# A nanobody against the Icd-like host cell division inhibitor

A phenylalanine near the end of the target chain offered a broad aromatic ring on a site made mostly of β-strands, among valines, leucines and threonines. The target was the host cell division inhibitor Icd-like protein from Enterobacteriaceae, possibly a single domain of it, and the binder was a nanobody (VHH). Nothing was measured in the lab: both the structures and the verdict on each mutant came from a computer model.

Target sequence: MYKTNSIWEQRKPGVNQKSFLVVGYAVNKRGLTKHAETTVTAADQKEAITRAAADLRWQGLTYFKALKVFEV

Starting nanobody: EVQLVESGGGVVQPGGSLRLSCAASGFTFSDHTLYWYRQAAGIERELIASISREGYTLYVDSVKGRFTISRDNSENTMYLQMNSLRAEDTGLYYCAAVRVYGETIEETRYWGQGTLVTVSS

Folding the sequences together gives this model.
């Protein structure tokens, strides 16, 4: 007997997830460029940047430019 | 010099509540993103919640809806309100403070000693 589903690990929430602090700049509601950072969960840095931009947009910060990603 | 001191841990039954505190000294509290981590026996320390300098929060799925992180910058203290506790919440709870600053984007991270939470089944 052996497992044939090599992607079953994607069904375990949290197994492939890490936490990242993503730091950069965004534009606030008044149109001013400000330092912005947020902590997100993601599988890798690329997903973390995407999720950070979305999270910051919900906070009213747009045009996020990521500069650095720290695993936290 | 720099100090983070967790408190409020204890023994509770499943479904119970606890409020953890993290008292900070020796650094500018308001400049830091704050984190709660936990470590169960045999498991790597895991982040469970964060609160930004501006007060925006993140929770991992396993605690979302049950835990609430907050900060009081005037008291240099962070809190974790834990409700509906489960056996899997048992572990050592740590606070951490991370400063990100300047165009070079430097990270400094400070850790507390931990406070033990036991949820007996």

Residues were numbered sequentially along each chain, not by an antibody scheme. In the starting design, the binder's CDR3 loop lay against the target's Phe70 and the nearby Val23, Leu67, Lys68, Glu71 and Val72. Tyr35 of CDR1 spanned target Thr39 and Val72, while the framework residues Tyr37 and Leu47 met target Val72 and Ser19, respectively. CDR2 covered target Thr39, Val40 and Gln59, and its Arg53 formed a salt bridge with target Glu37.

## Around target Val72 and Val23

Arg109→Lys, in CDR3, left predicted binding about the same and was not kept. The arginine had hydrogen-bonded to the backbone of target Glu71 and rested against Val72. The lysine only grazed Val72, and the nanobody shifted on the target. Since giving up the hydrogen bond made so little difference, it was probably not a mainstay of the interface.

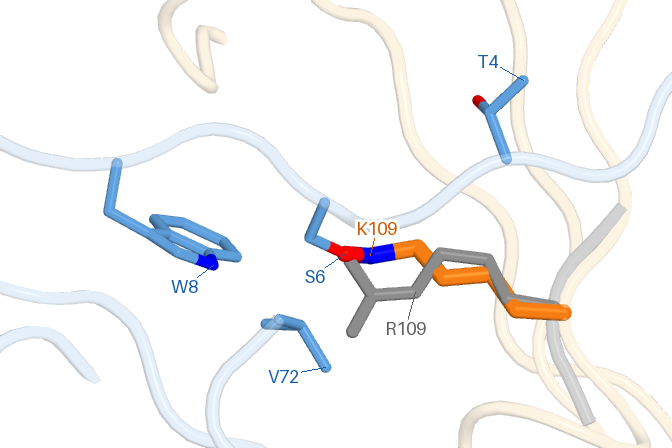
Arg109→Lys near target Thr4, Ser6, Trp8 and Val72, with the old binder laid onto the new pose, the old side chain in gray, the new one in orange and target residues in blue. Throughout, dashed lines are the polar contacts of just the one model drawn; a bond that most other predictions lack is treated as absent in the text.

The CDR1 replacement Tyr35→Met was predicted to weaken binding greatly. The tyrosine had hydrogen-bonded to target Thr39 while its ring lay against both Thr39 and Val72. With methionine, the nanobody could not be placed reliably on the target. A flexible side chain with neither ring nor hydroxyl was presumably a poor substitute for one that used both.

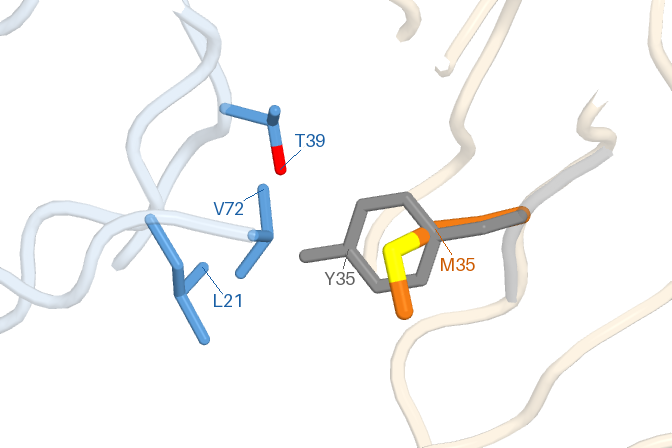
Tyr35→Met beside target Leu21, Thr39 and Val72.

Val100→Tyr, in CDR3, weakened predicted binding. The valine had made a compact hydrophobic contact with target Val23. The much larger tyrosine may have crowded that spot, although the modelled complex was too uncertain to show it.

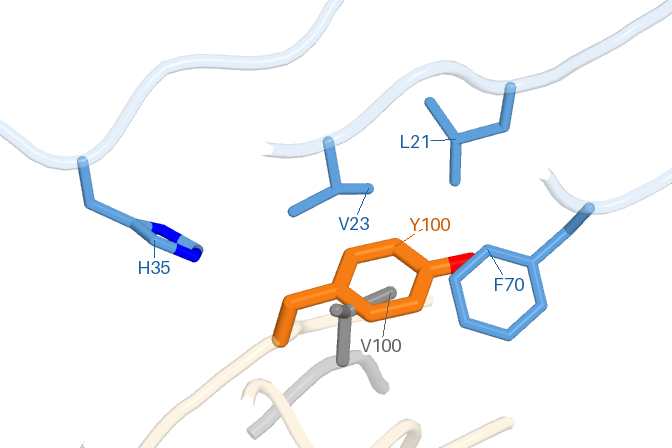
Val100→Tyr with target Leu21, Val23, His35 and Phe70.

## CDR2 against target Thr39, Val40 and Gln59

With Ser50→Phe, in CDR2, binding was predicted to be far weaker. The small serine had sat directly against target Thr39, and the mutant had no dependable binding arrangement. A likely reading was that the chains came too close here to admit a phenyl ring.

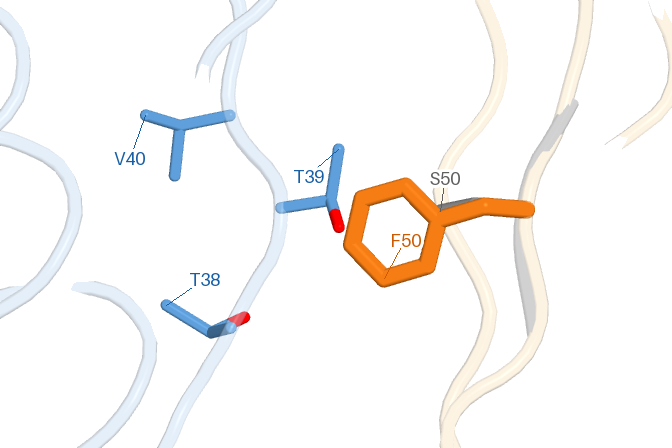
Ser50→Phe, laid onto the earlier design's pose, with target Thr38, Thr39 and Val40.

Tyr56→Thr, also in CDR2, was predicted to weaken binding sharply. The tyrosine had leaned on Gln59, in a helix of the target. The mutant's position was too uncertain for contacts to be assigned, but a short, branched threonine would probably struggle to cover the glutamine as a flat ring could.

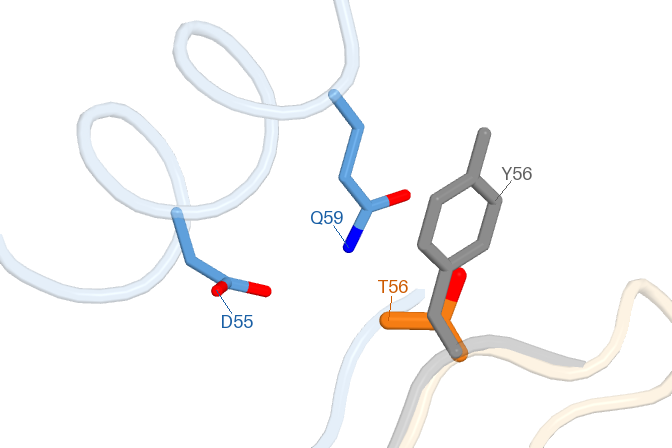
Tyr56→Thr, laid onto the earlier design's pose, near target Asp55 and Gln59.

The double mutant Leu58→Asp/Arg109→Val, spanning CDR2 and CDR3, brought a large predicted loss of binding. Leu58 had covered target Thr39 and Val40, and Arg109 had engaged target Glu71 and Val72. No trustworthy complex emerged for the mutant. Burying a carboxylate is generally costly, and a valine side chain cannot form a hydrogen bond, so either replacement could have contributed. The starting nanobody remained the best design so far.

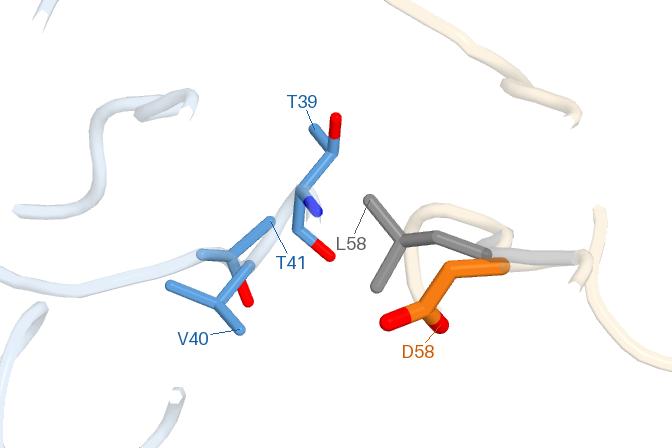
Leu58→Asp, laid onto the earlier design's pose, with target Thr39, Val40 and Thr41.

## CDR3 against target Val23, Leu67 and Lys68

Ile105→Phe, in CDR3, was predicted to strengthen binding greatly, and this mutant became the best design so far. The isoleucine had touched target Val23, Leu67, Lys68 and Phe70. The phenylalanine gave up Phe70, kept the others and reached target Gly24 and Tyr25. The nanobody also shifted, and its Ser50 lost contact with target Thr39. The broad ring probably covered this largely nonpolar patch more fully, helped by the absence of a side chain on Gly24.

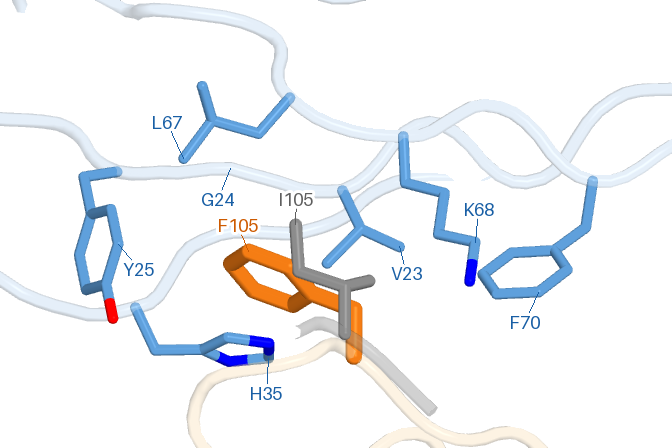
Ile105→Phe among target Val23, Gly24, Tyr25, His35, Leu67, Lys68 and Phe70.

## The CDR2 flank and target Phe70

On the Phe105 design, Leu58→Lys was predicted to weaken binding and was dropped. In place of the leucine's packing against target Thr39 and Val40, the lysine touched target Trp8, hydrogen-bonded to Thr38 and the backbone of Thr39, and formed a salt bridge with Asp55. Polar groups must shed water to make such bonds, and here the gain apparently did not cover that cost and the lost leucine packing.

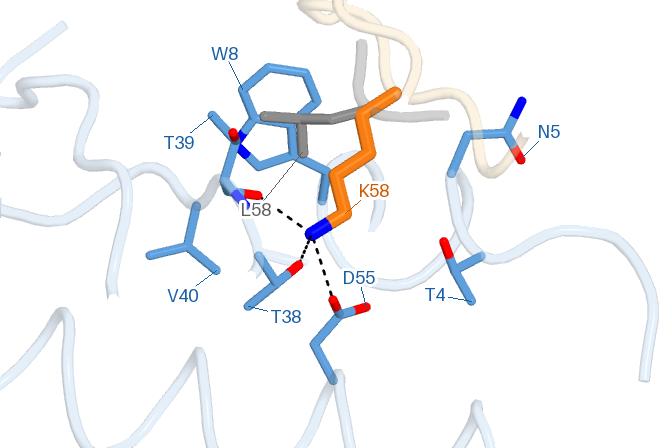
Leu58→Lys with target residues including Trp8, Thr38, Thr39, Val40 and Asp55.

Predicted binding weakened with Tyr56→Leu in CDR2. The leucine lay against target Gln59, as the tyrosine had, so the contacts alone did not explain the loss. An aromatic face may have suited the glutamine's flat amide better than a branched aliphatic group did.

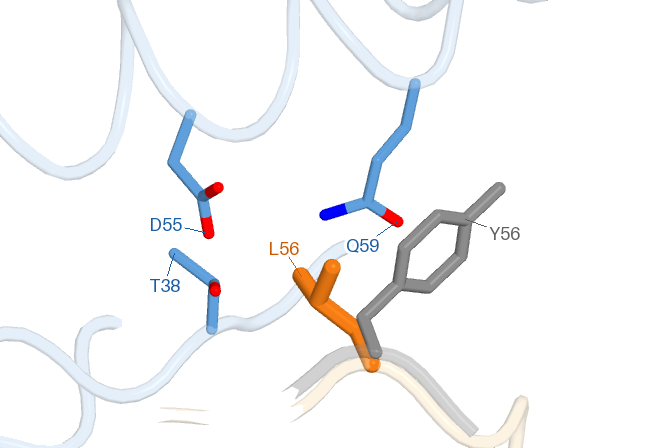
Tyr56→Leu near target Thr38, Asp55 and Gln59.

The CDR3 replacement Glu107→Tyr was predicted to strengthen binding and was carried forward alongside Phe105. The glutamate had rested on target Phe70, and the tyrosine kept that contact while extending to target Val72. Both partners were hydrophobic, so exchanging a charged group for a largely nonpolar one plausibly improved the match.

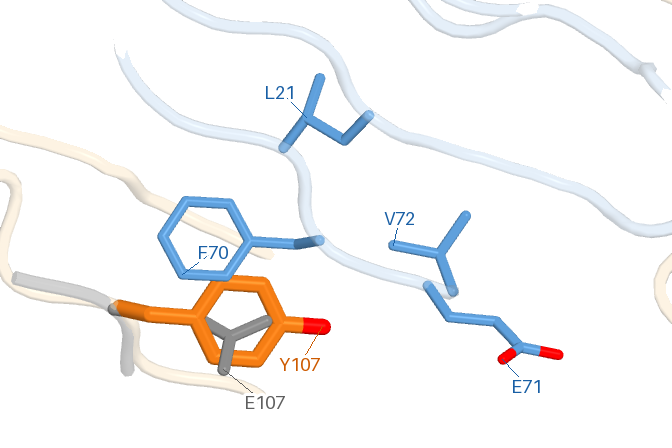
Glu107→Tyr beside target Leu21, Phe70, Glu71 and Val72.

Tyr56→Leu, now made on the design carrying Phe105 and Tyr107, was again predicted to weaken binding. Both the old and new side chains still touched target Gln59. The preference for tyrosine in CDR2 thus seemed to hold whether the binder had glutamate or tyrosine at position 107.

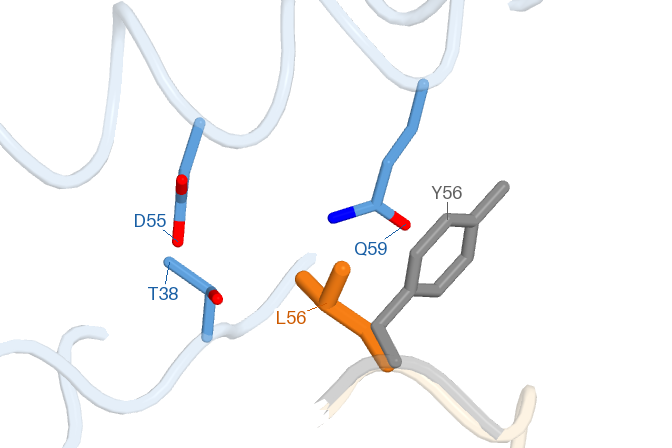
Tyr56→Leu with target Thr38, Asp55 and Gln59.

## Across the strands, from target His35 to Phe70

Tyr35→Ile/Tyr107→Ile, pairing CDR1 with CDR3, was predicted to weaken binding severely. Ile35 still touched target Val72 but lost both the hydrogen bond and the packing with Thr39. Ile107 stayed on target Phe70 but no longer reached Val72, and the binder's Phe105 lost contact with target Tyr25. The earlier methionine result made position 35 a likely contributor, though this mutant could not separate the replacements.

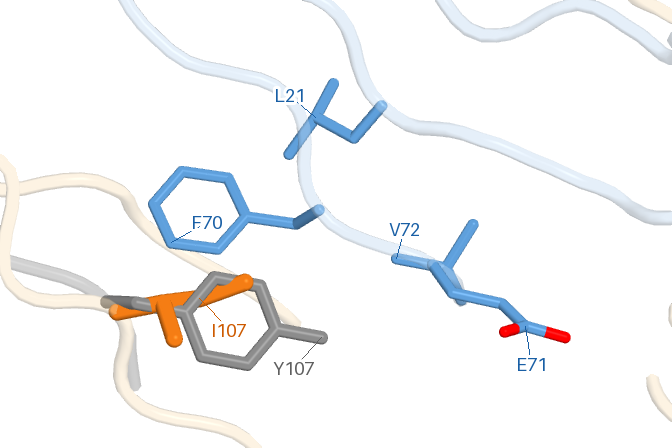
Tyr107→Ile beside target Leu21, Phe70, Glu71 and Val72.

Within CDR3, Phe105→Trp/Tyr107→Asn gave weaker predicted binding than the best design so far. In that design, Phe105 touched target Val23, Tyr25, Leu67 and Lys68, and the tryptophan kept these while adding Gly24 and His35. The asparagine retained target Phe70 but lost Val72. A small polar residue at 107 may have cost more than the larger ring gained, or the tryptophan may itself have fitted less well despite its wider reach.

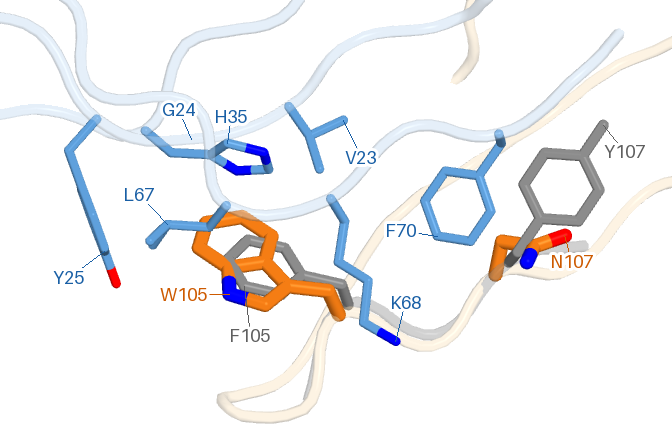
Phe105→Trp/Tyr107→Asn among target Val23, Gly24, Tyr25, His35, Leu67, Lys68 and Phe70.

Leu58→Phe, in CDR2, was predicted to weaken binding. The ring kept the leucine's contacts with target Thr39 and Val40 and added Thr41, so no lost contact accounted for the result. Together with the lysine mutant, this suggested that the position favored leucine's size and shape as well as its nonpolar character.

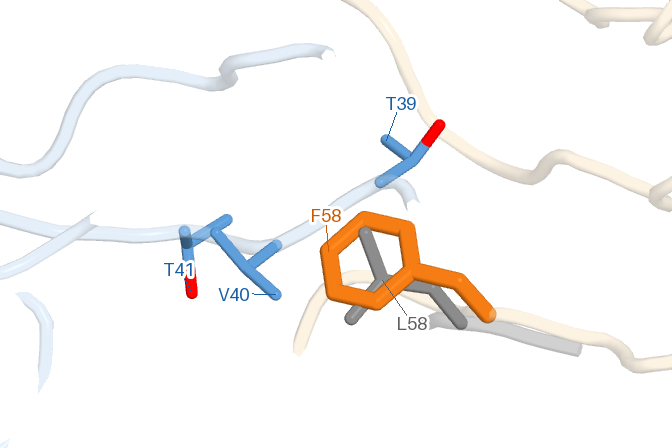
Leu58→Phe with target Thr39, Val40 and Thr41.

For Tyr35→Phe, in CDR1, the prediction was a steep fall in binding. The tyrosine had hydrogen-bonded to target Thr39 and lain against Thr39 and Val72, whereas the mutant could not be positioned with any certainty. Because only the hydroxyl had been removed, this was the clearest sign that the hydrogen bond mattered. Methionine and isoleucine had lacked that group too.

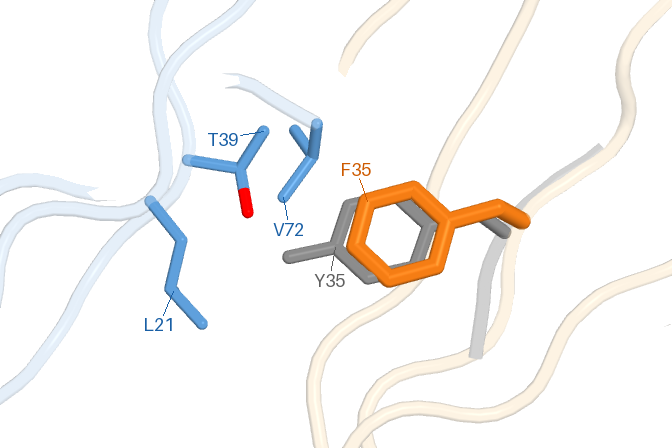
Tyr35→Phe beside target Leu21, Thr39 and Val72.

The CDR3 pair Gly102→Glu/Tyr107→Leu was predicted to strengthen binding, and both replacements were kept. The glycine had made no consistent contact, while the glutamate lay against target His35. The leucine stayed on target Phe70 and gave up the tyrosine's contact with Val72. The new His35 contact may have helped, and leucine may have been a sufficient nonpolar partner for Phe70, but neither replacement was tried alone.

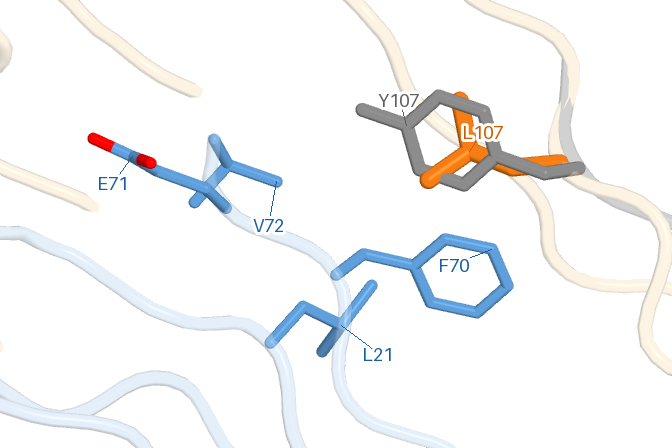
Tyr107→Leu beside target Leu21, Phe70, Glu71 and Val72.

## The whole interface

The best design overall carried Gly102→Glu/Ile105→Phe/Glu107→Leu relative to the start. It was predicted to bind far more strongly than the starting nanobody, and its interface was modelled with confidence.

Final nanobody: EVQLVESGGGVVQPGGSLRLSCAASGFTFSDHTLYWYRQAAGIERELIASISREGYTLYVDSVKGRFTISRDNSENTMYLQMNSLRAEDTGLYYCAAVRVYEETFELTRYWGQGTLVTVSS

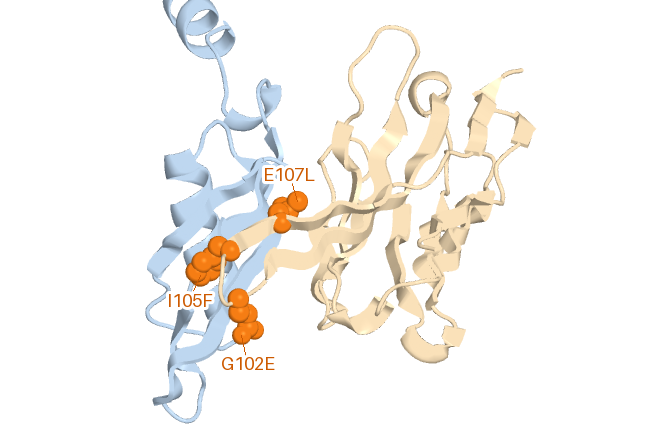
The whole final complex, with the target in pale blue, the binder in pale orange and the side chains that differ from the start as orange spheres.

The predictions favored a binder that covered the target's strands with well-fitted, mostly nonpolar side chains and kept Tyr35, whose hydroxyl bonded to target Thr39. In CDR3, they favored phenylalanine at 105 against target Val23, Leu67 and Lys68, a compact valine at 100, and a hydrophobic residue at 107 against target Phe70. Tyrosine served at 107, and leucine did better when accompanied by Glu102 against target His35. In CDR2, they favored a small serine at 50, which was back against target Thr39 in the final complex, tyrosine at 56 against target Gln59, and leucine at 58 over target Thr39 and Val40. Binder position 109 accepted arginine or lysine.

The replacements to avoid, on these predictions, were those that removed the binder's hydroxyl at 35 or its ring at 56, put a bulky aromatic at 50, 58 or 100, or introduced a charge at 58, even one that made new polar contacts.